Client: My target is a bacterial histidine kinase. Where does the nanobody sit on it?

Target sequence: MSDFSGRNPAIILVEDEPDILIILHRLMRDLTGGYDIITVNSGADALAQIALRRVPLVITDYNMPGMNGLQLAAAIKETSPDTSVVMITAYATPELEKRAREQRIDYYLPKPFPLDRLEQIVRDVLRK

Starting nanobody: EVQLVESGGGLVQAGGSLRLSCVASGITISKRYMAWYRQPPGNERDWVATIYKGLPEEADSVKGRFTVSRDNAKNTLYLQMNSLEPEDTATYYCWDGKNKIWGQGTLVTVSS

Predicted complex (target, then binder):
């Protein structure tokens, strides 16, 4: 069993998304969990955080250099199946949505999305 | 029983090179999430490099200098470390993401 002592659980945002960060920080004021928000620049870095701390949620884009959002989700489900994955994409297609379902992406959010939809997703994931 | 055994650490002068090895037993490392982390003296453990299903990626702080790879026939993960700097001084750990197992670590000391 990995040792997570001394670190808060984290929500990981892959790449800097200011609008999403604003929503997450607002939610953290309302929630009693003590969650950290960590921005990383790659899928590999997101996976690396899972080795070091409890991560209930990863928010990722599909289009990323190296490991894309689908590959990241597959890796997360193999290494930390309790971690929820939200994939956000500017270009939703029925084929990408089907692949996201096959890779067990928990939430698929085509852009643009209502901000309250993201807020509800985060609340649902963290309400455990 | 799953075991990861790192080796190849030692004392090296700045600018030098080392290759670290992680020999796995009890698992087959091919297509598995494997990674290298390091813990500098007095600091927390930090990510160095990852390989997953043939996709290697190195952390920005070592990109261009360190390369992760594996030899499936020898069930061994490697970290090639070039252009070493004193800031690279750390204990280096091998990590199996599926079983969440750490190796015992191998110490790398880079002198100026």
């Amino acid at each position: 069993m990995s040792d997570f002592s001394g670190r808060n659980p984290a929500i990981i945002l892959v790449e800097d998304e200011p609008d999403i960060l604003i929503i997450l920080h607002r939610l953290m004021r309302d929630l009693t969990g003590g969650y950290d928000i960590i921005t990383v620049n790659s899928g590999a870095d997101a996976l690396a955080q899972i080795a070091l701390r409890r991560v209930p949620l990863v928010i990722t884009d599909y289009n990323m250099p190296g490991m894309n959002g689908l590959q990241l989700a597959a890796a997360i489900k193999e290494t930390s199946p309790d971690t929820s994955v939200v994939m956000i994409t500017a270009y939703a297609t029925p084929e990408l949505e089907k692949r996201a379902r096959e890779q067990r992406i928990d939430y698929y959010l085509p852009k643009p999305f209502p901000l309250d939809r993201l807020e509800q997703i985060v609340r649902d994931v963290l309400r455990k | 029983e799953v075991q990861l055994v790192e080796s190849g650490g030692g004392l090296v002068q700045a600018g030098g090179s080392l290759r670290l090895s992680c020999v796995a037993s009890g698992i087959t490392i091919s297509k598995r999430y494997m990674a290298w982390y390091r813990q500098p003296p007095g600091n927390e453990r930090d990510w160095v490099a990852t390989i997953y299903k043939g996709l290697p990626e190195e952390a920005d702080s070592v990109k261009g200098r360190f390369t992760v790879s594996r030899d499936n026939a020898k069930n061994t993960l490697y970290l090639q470390m070039n252009s070493l700097e004193p800031e690279d001084t750390a204990t280096y750990y091998c990590w199996d993401g599926k079983n969440k197992i750490w190796g015992q670590g191998t110490l790398v000391t880079v002198s100026s």

Consultant: On a mostly helical surface that includes the target's Ala44, Leu47, Ala48, Ala51 and Ala75. All structures and binding effects here are model predictions, not experimental findings. Numbering runs sequentially along each chain, with no antibody scheme. Substitutions are always in the nanobody, and each mutant is compared with the parent sequence, the best design so far.

Client: What about Tyr52 to Arg with Lys53 to Ser, in CDR2?

Consultant: Tyr52 lies against the target's Met67 and Ala75 and hydrogen-bonds to its Glu78; Lys53 has no steady partner. The mutant comes out far behind in the prediction, with no reliable pose. Losing the aromatic ring may be responsible, but the two effects cannot be separated.

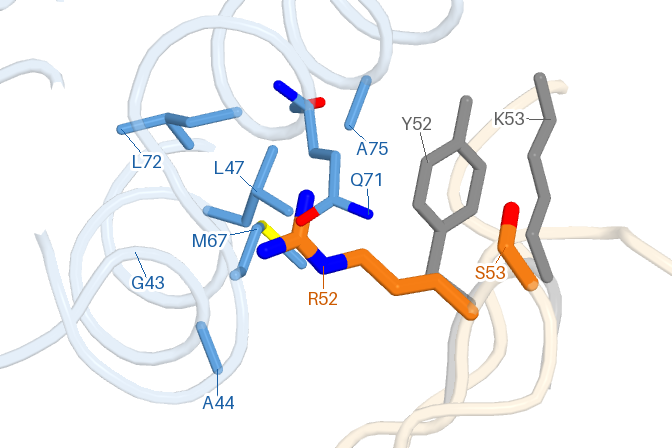
Tyr52 to Arg and Lys53 to Ser overlaid on the parent pose, with old side chains gray, new ones orange and target residues, including Met67 and Ala75, blue. Here and below, any dashes link polar atoms that lie close in one sampled model; a bond that most other predictions lack is treated as absent in the text.

Client: And Tyr33 to Asp with Tyr52 to Lys?

Consultant: Tyr33, in CDR1, touches the target's Leu47 and Thr79 and hydrogen-bonds to the Leu47 backbone, while Tyr52 covers target Met67 and Ala75. Predicted affinity is much lower, and the placement is uncertain. Charged groups probably make poor replacements for rings on this largely nonpolar patch.

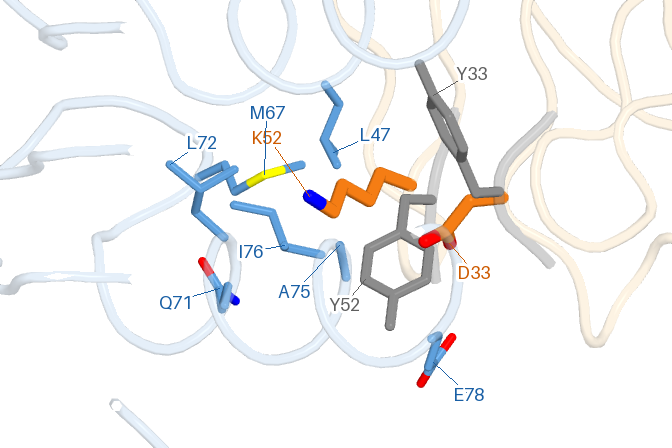
Tyr33 to Asp and Tyr52 to Lys overlaid on the parent pose, near target Leu47, Met67 and Glu78.

Client: How does Leu55 to Thr do?

Consultant: This CDR2 leucine only grazes the target's Gln71. The mutant underperforms in silico and has no dependable pose, which so faint a contact does not explain.

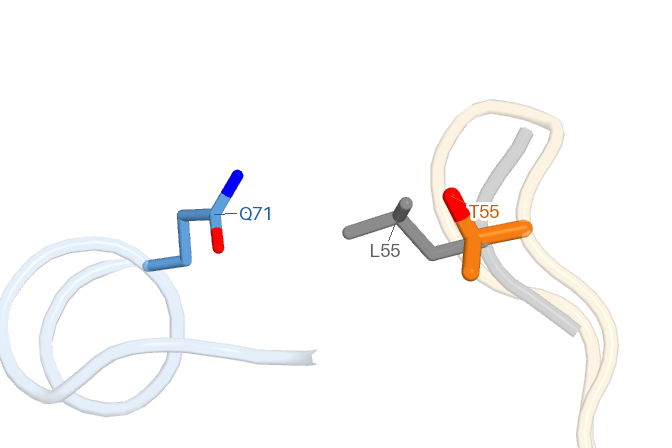
Leu55 to Thr beside target Gln71.

Client: In CDR3, what of Gly97 to Tyr with Lys100 to Asn?

Consultant: Both original residues just brush the target's Thr79. The pair comes out behind in the prediction. Without a trustworthy structure, neither substitution can be singled out.

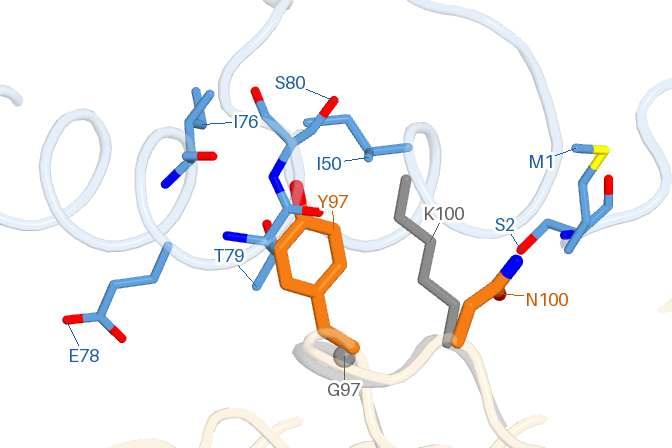
Gly97 to Tyr and Lys100 to Asn overlaid on the parent pose, near target Ile50, Thr79 and Ser80.

Client: Trp95 to Ile?

Consultant: Trp95, in CDR3, rests on the target's Ala51. With isoleucine, predicted affinity is far lower and no clear pose emerges. A broad indole can cover a small alanine on a helix, and the shorter, branched side chain probably cannot do the same.

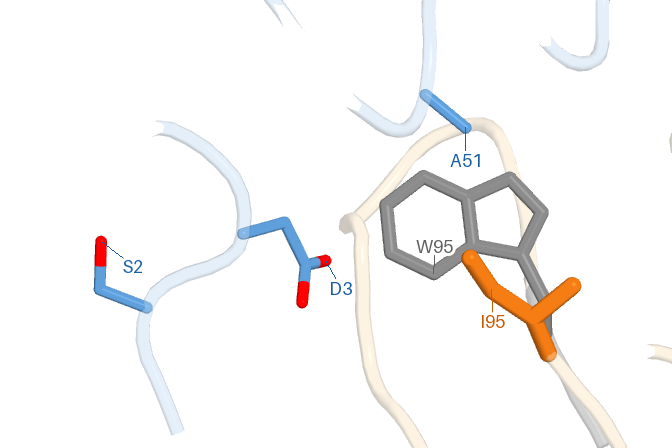
Trp95 to Ile with target Ser2, Asp3 and Ala51.

Client: What happens with Tyr52 to Val and Glu57 to Asp?

Consultant: Tyr52 meets the target's Met67, Ala75 and Glu78. Glu57, also in CDR2, hydrogen-bonds to target Ser42 and touches Ala44. This mutant underperforms heavily in silico, and its contacts are unresolved. Both side chains get shorter, so either might fail to reach its partners.

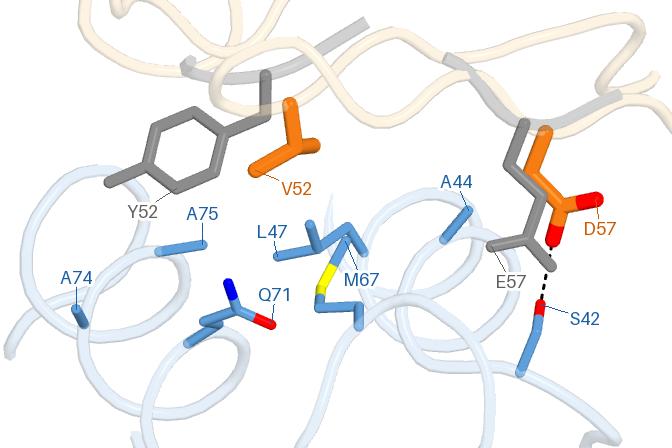
Tyr52 to Val and Glu57 to Asp near target Ser42, Ala44, Met67 and Ala75.

Client: And Thr50 to Trp with Lys100 to Val?

Consultant: Thr50, in CDR2, sits against the target's Ala44, and Lys100 skims its Thr79. The prediction puts this mutant far behind, without a settled pose. Tryptophan might crowd the interface, but the valine could equally be responsible.

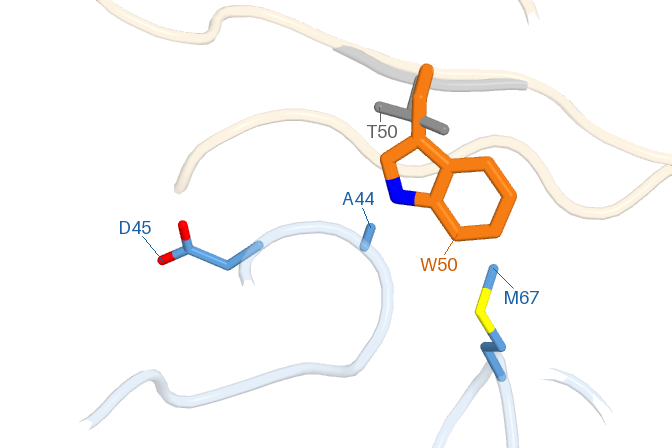
Thr50 to Trp overlaid on the parent pose, near target Ala44, Asp45 and Met67.

Client: What does Tyr52 to Ser do alone?

Consultant: It removes the ring lying on the target's Met67 and Ala75 and bonding to Glu78. Predicted affinity is much lower, with no reliable placement. Serine keeps a hydroxyl, so the ring's surface and reach appear to be what matter.

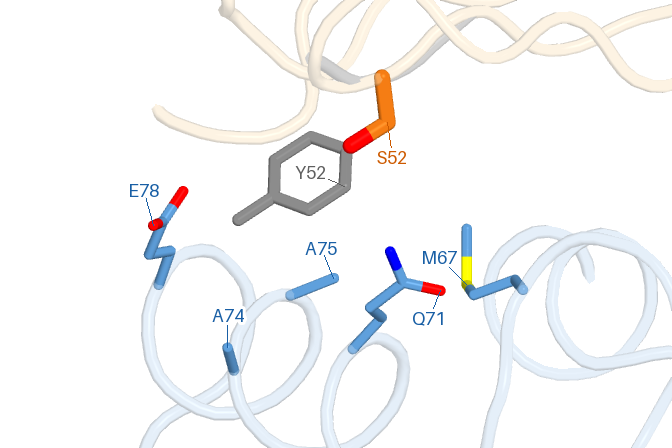
Tyr52 to Ser overlaid on the parent pose, near target Met67, Ala75 and Glu78.

Client: And Lys100 to Val alone?

Consultant: Lys100 has only marginal contact with the target's Thr79. The mutant comes out far behind in the prediction and cannot be placed with confidence. Length or positive charge may matter more here than that contact suggests. Since valine suffices for a large loss, the earlier pair says little about Thr50 to Trp.

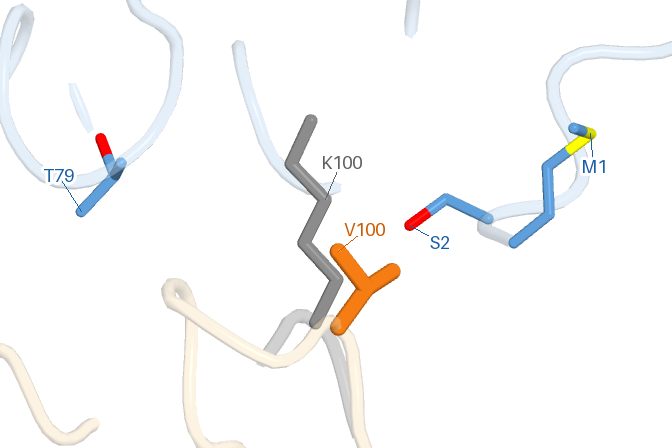
Lys100 to Val overlaid on the parent pose, near target Met1, Ser2 and Thr79.

Client: Gly97 to Ala?

Consultant: The glycine lies at the edge of contact with target Thr79. Alanine underperforms by a wide margin in silico, leaving the pose uncertain. Perhaps CDR3 needs a backbone shape that glycine adopts more easily.

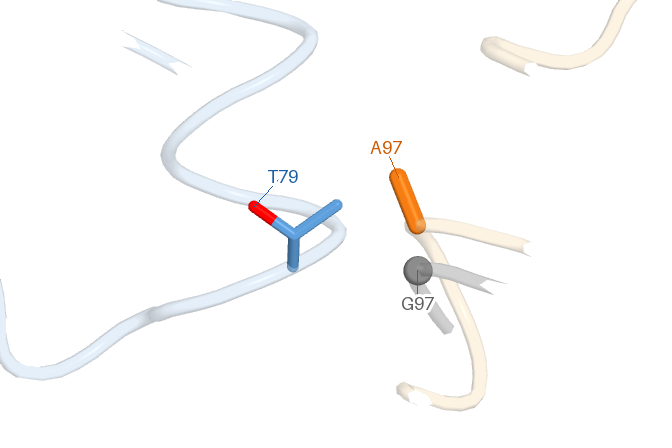
Gly97 to Ala beside target Thr79.

Client: How about Tyr52 to Gln with Leu55 to Ala?

Consultant: Tyr52 engages the target's Met67, Ala75 and Glu78, and Leu55 grazes its Gln71. Predicted affinity is far lower, with no dependable structure. Glutamine can hydrogen-bond but lacks an aromatic face, a plausible cause, although the alanine may contribute.

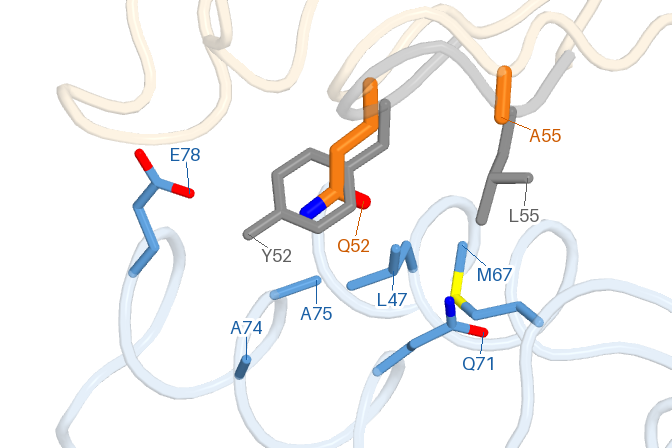
Tyr52 to Gln and Leu55 to Ala near target Met67, Gln71, Ala75 and Glu78.

Client: And Gly97 to Leu?

Consultant: Again, the glycine scarcely reaches target Thr79. Leucine comes out behind in the prediction, its contacts unresolved. It costs less than alanine, so bulk alone is no explanation; lost backbone freedom remains a possibility.

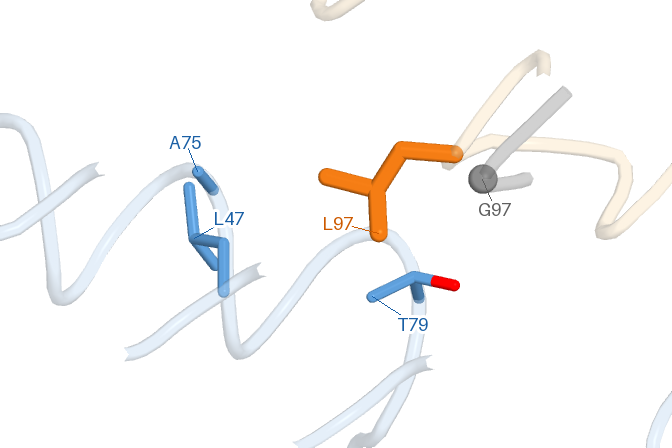
Gly97 to Leu with target Leu47, Ala75 and Thr79.

Client: What about Tyr52 to Trp?

Consultant: The parent sequence is still the starting one, with Tyr52 on the target's Met67, Ala75 and Glu78. This mutant outperforms it in silico and becomes the new parent sequence. Trp52 keeps the Glu78 hydrogen bond and spreads over target Gln71, Ala74 and Ala75, so the larger ring probably covers the helix better while still offering a donor.

Elsewhere, the nanobody's Tyr33 trades its hydrogen bond to target Leu47 for a backbone hydrogen bond with Glu78. Nanobody Trp102 gains contact with target Ala51, and Thr50 loses touch with target Ala44.

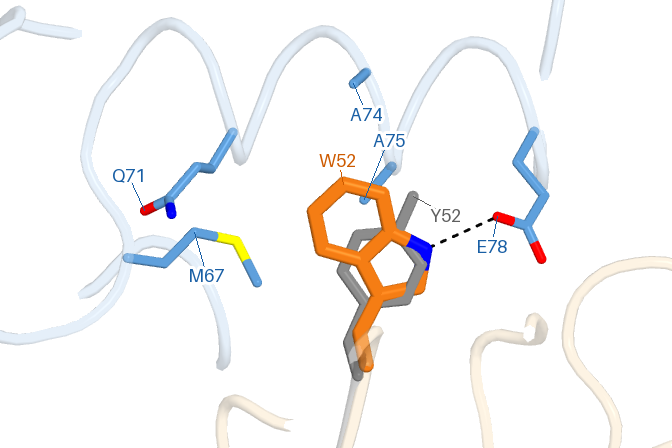
Tyr52 to Trp with target Met67, Gln71, Ala74, Ala75 and Glu78.

Client: Lys98 to Arg?

Consultant: In the parent sequence, this CDR3 lysine leans on the target's Glu78. Predicted affinity is essentially unchanged, so lysine stays. Arginine keeps the contact and adds a salt bridge, whose benefit may be offset by the cost of shedding water.

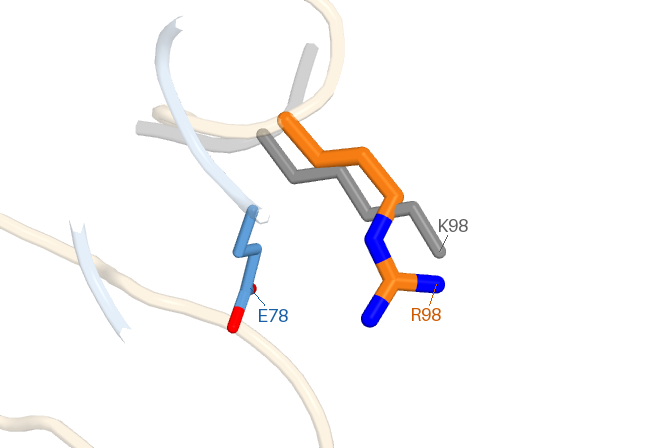
Lys98 to Arg beside target Glu78.

Client: And Ser30 to Asp, in CDR1?

Consultant: Ser30 has no lasting contact with the target. The mutant comes out ahead in the prediction, and Asp30 joins Trp52 in the parent sequence. The aspartate has no steady partner either, so contacts do not explain the gain.

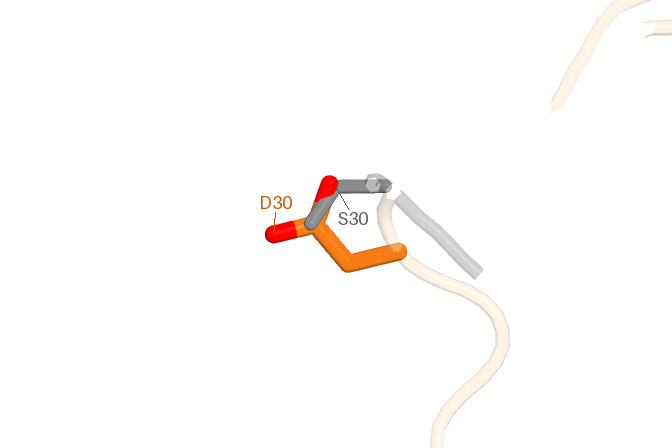
Ser30 to Asp, with no target residue near enough to draw.

Client: What of Lys53 to Arg with Lys100 to Arg?

Consultant: Lys53 has no consistent partner, while Lys100 now brushes the target's Ile50, Thr79 and Ser80. Predicted affinity is higher, and both substitutions enter the parent sequence. Arg100 lies against target Ile50 and hydrogen-bonds to the backbones of Ile50 and Thr79, whereas Arg53 only grazes target Ala74. The nanobody's Trp102 also gains contact with target Leu52, and its Trp47 loses target Asp45.

Arginine's branched tip can donate to several backbone carbonyls, which plausibly helps at position 100, but neither substitution is tested alone.

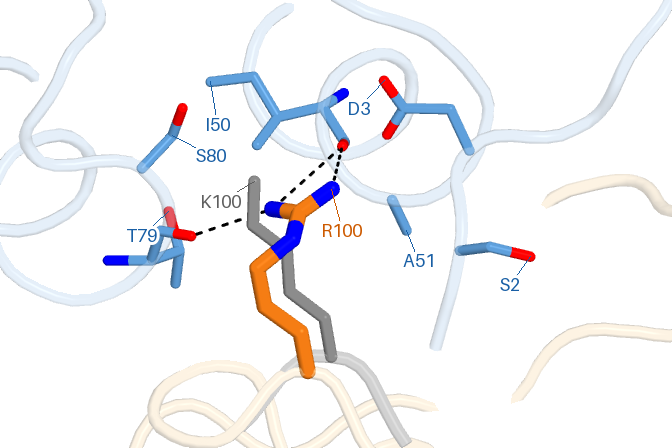
Lys100 to Arg near target Ile50, Thr79 and Ser80.

Client: And Arg100 to Tyr?

Consultant: Arg100 links the target's Ile50 and Thr79 backbones. The mutant underperforms severely in silico and has no reliable pose. Tyrosine's single hydroxyl on a rigid ring probably cannot reproduce that bridge, and the positive charge is gone.

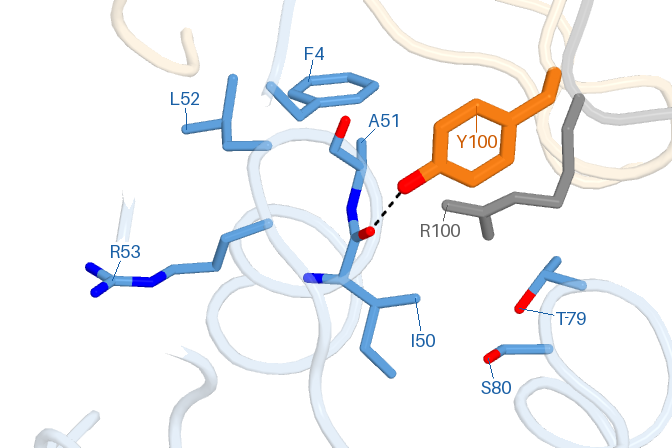
Arg100 to Tyr near target Phe4, Ile50, Thr79 and Ser80.

Client: Which design is best overall?

Consultant: The one carrying Ser30 to Asp, Tyr52 to Trp, Lys53 to Arg and Lys100 to Arg. It comes out far ahead of the start in the prediction, with a confidently modelled interface.

Its sequence: EVQLVESGGGLVQAGGSLRLSCVASGITIDKRYMAWYRQPPGNERDWVATIWRGLPEEADSVKGRFTVSRDNAKNTLYLQMNSLEPEDTATYYCWDGKNRIWGQGTLVTVSS

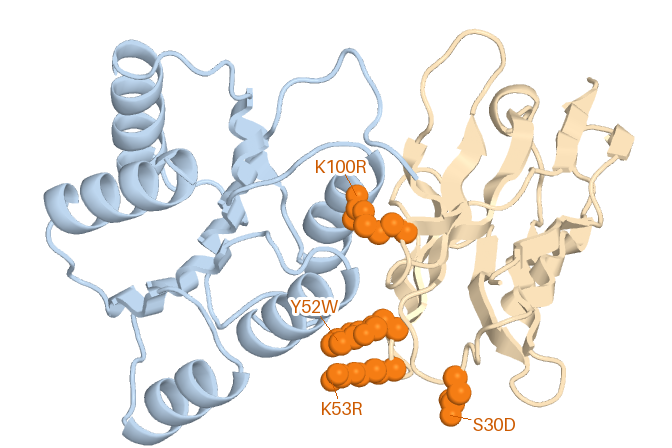
The whole final complex, with the target pale blue, the nanobody pale orange and side chains that differ from the start as orange spheres.

Client: So what does this target want from a binder?

Consultant: The predictions favor broad aromatic side chains over its alanine-rich helices. Nanobody position 52 does best with tryptophan, which in the final model covers target Met67, Gln71, Ala74 and Ala75 and hydrogen-bonds to Glu78. Trp95 on target Ala51 is also worth keeping. Tyr33 covers target Leu47 and Thr79, though it is never changed alone. The framework's Tyr37, Trp47 and Trp102 extend the aromatic surface, and its Glu44 pairs with target Arg7, all untested by substitution.

At nanobody position 100, the predictions favor a long, positive hydrogen-bond donor reaching the target's Ile50 and Thr79 backbones, with arginine's gain seen only alongside Arg53. They also favor Gly97, Leu55 and Asp30, for reasons the contacts leave open. They argue against nonaromatic residues at 52, isoleucine at 95, side chains at 97, and valine or tyrosine at 100. An extra salt bridge, as at 98, need not raise predicted affinity.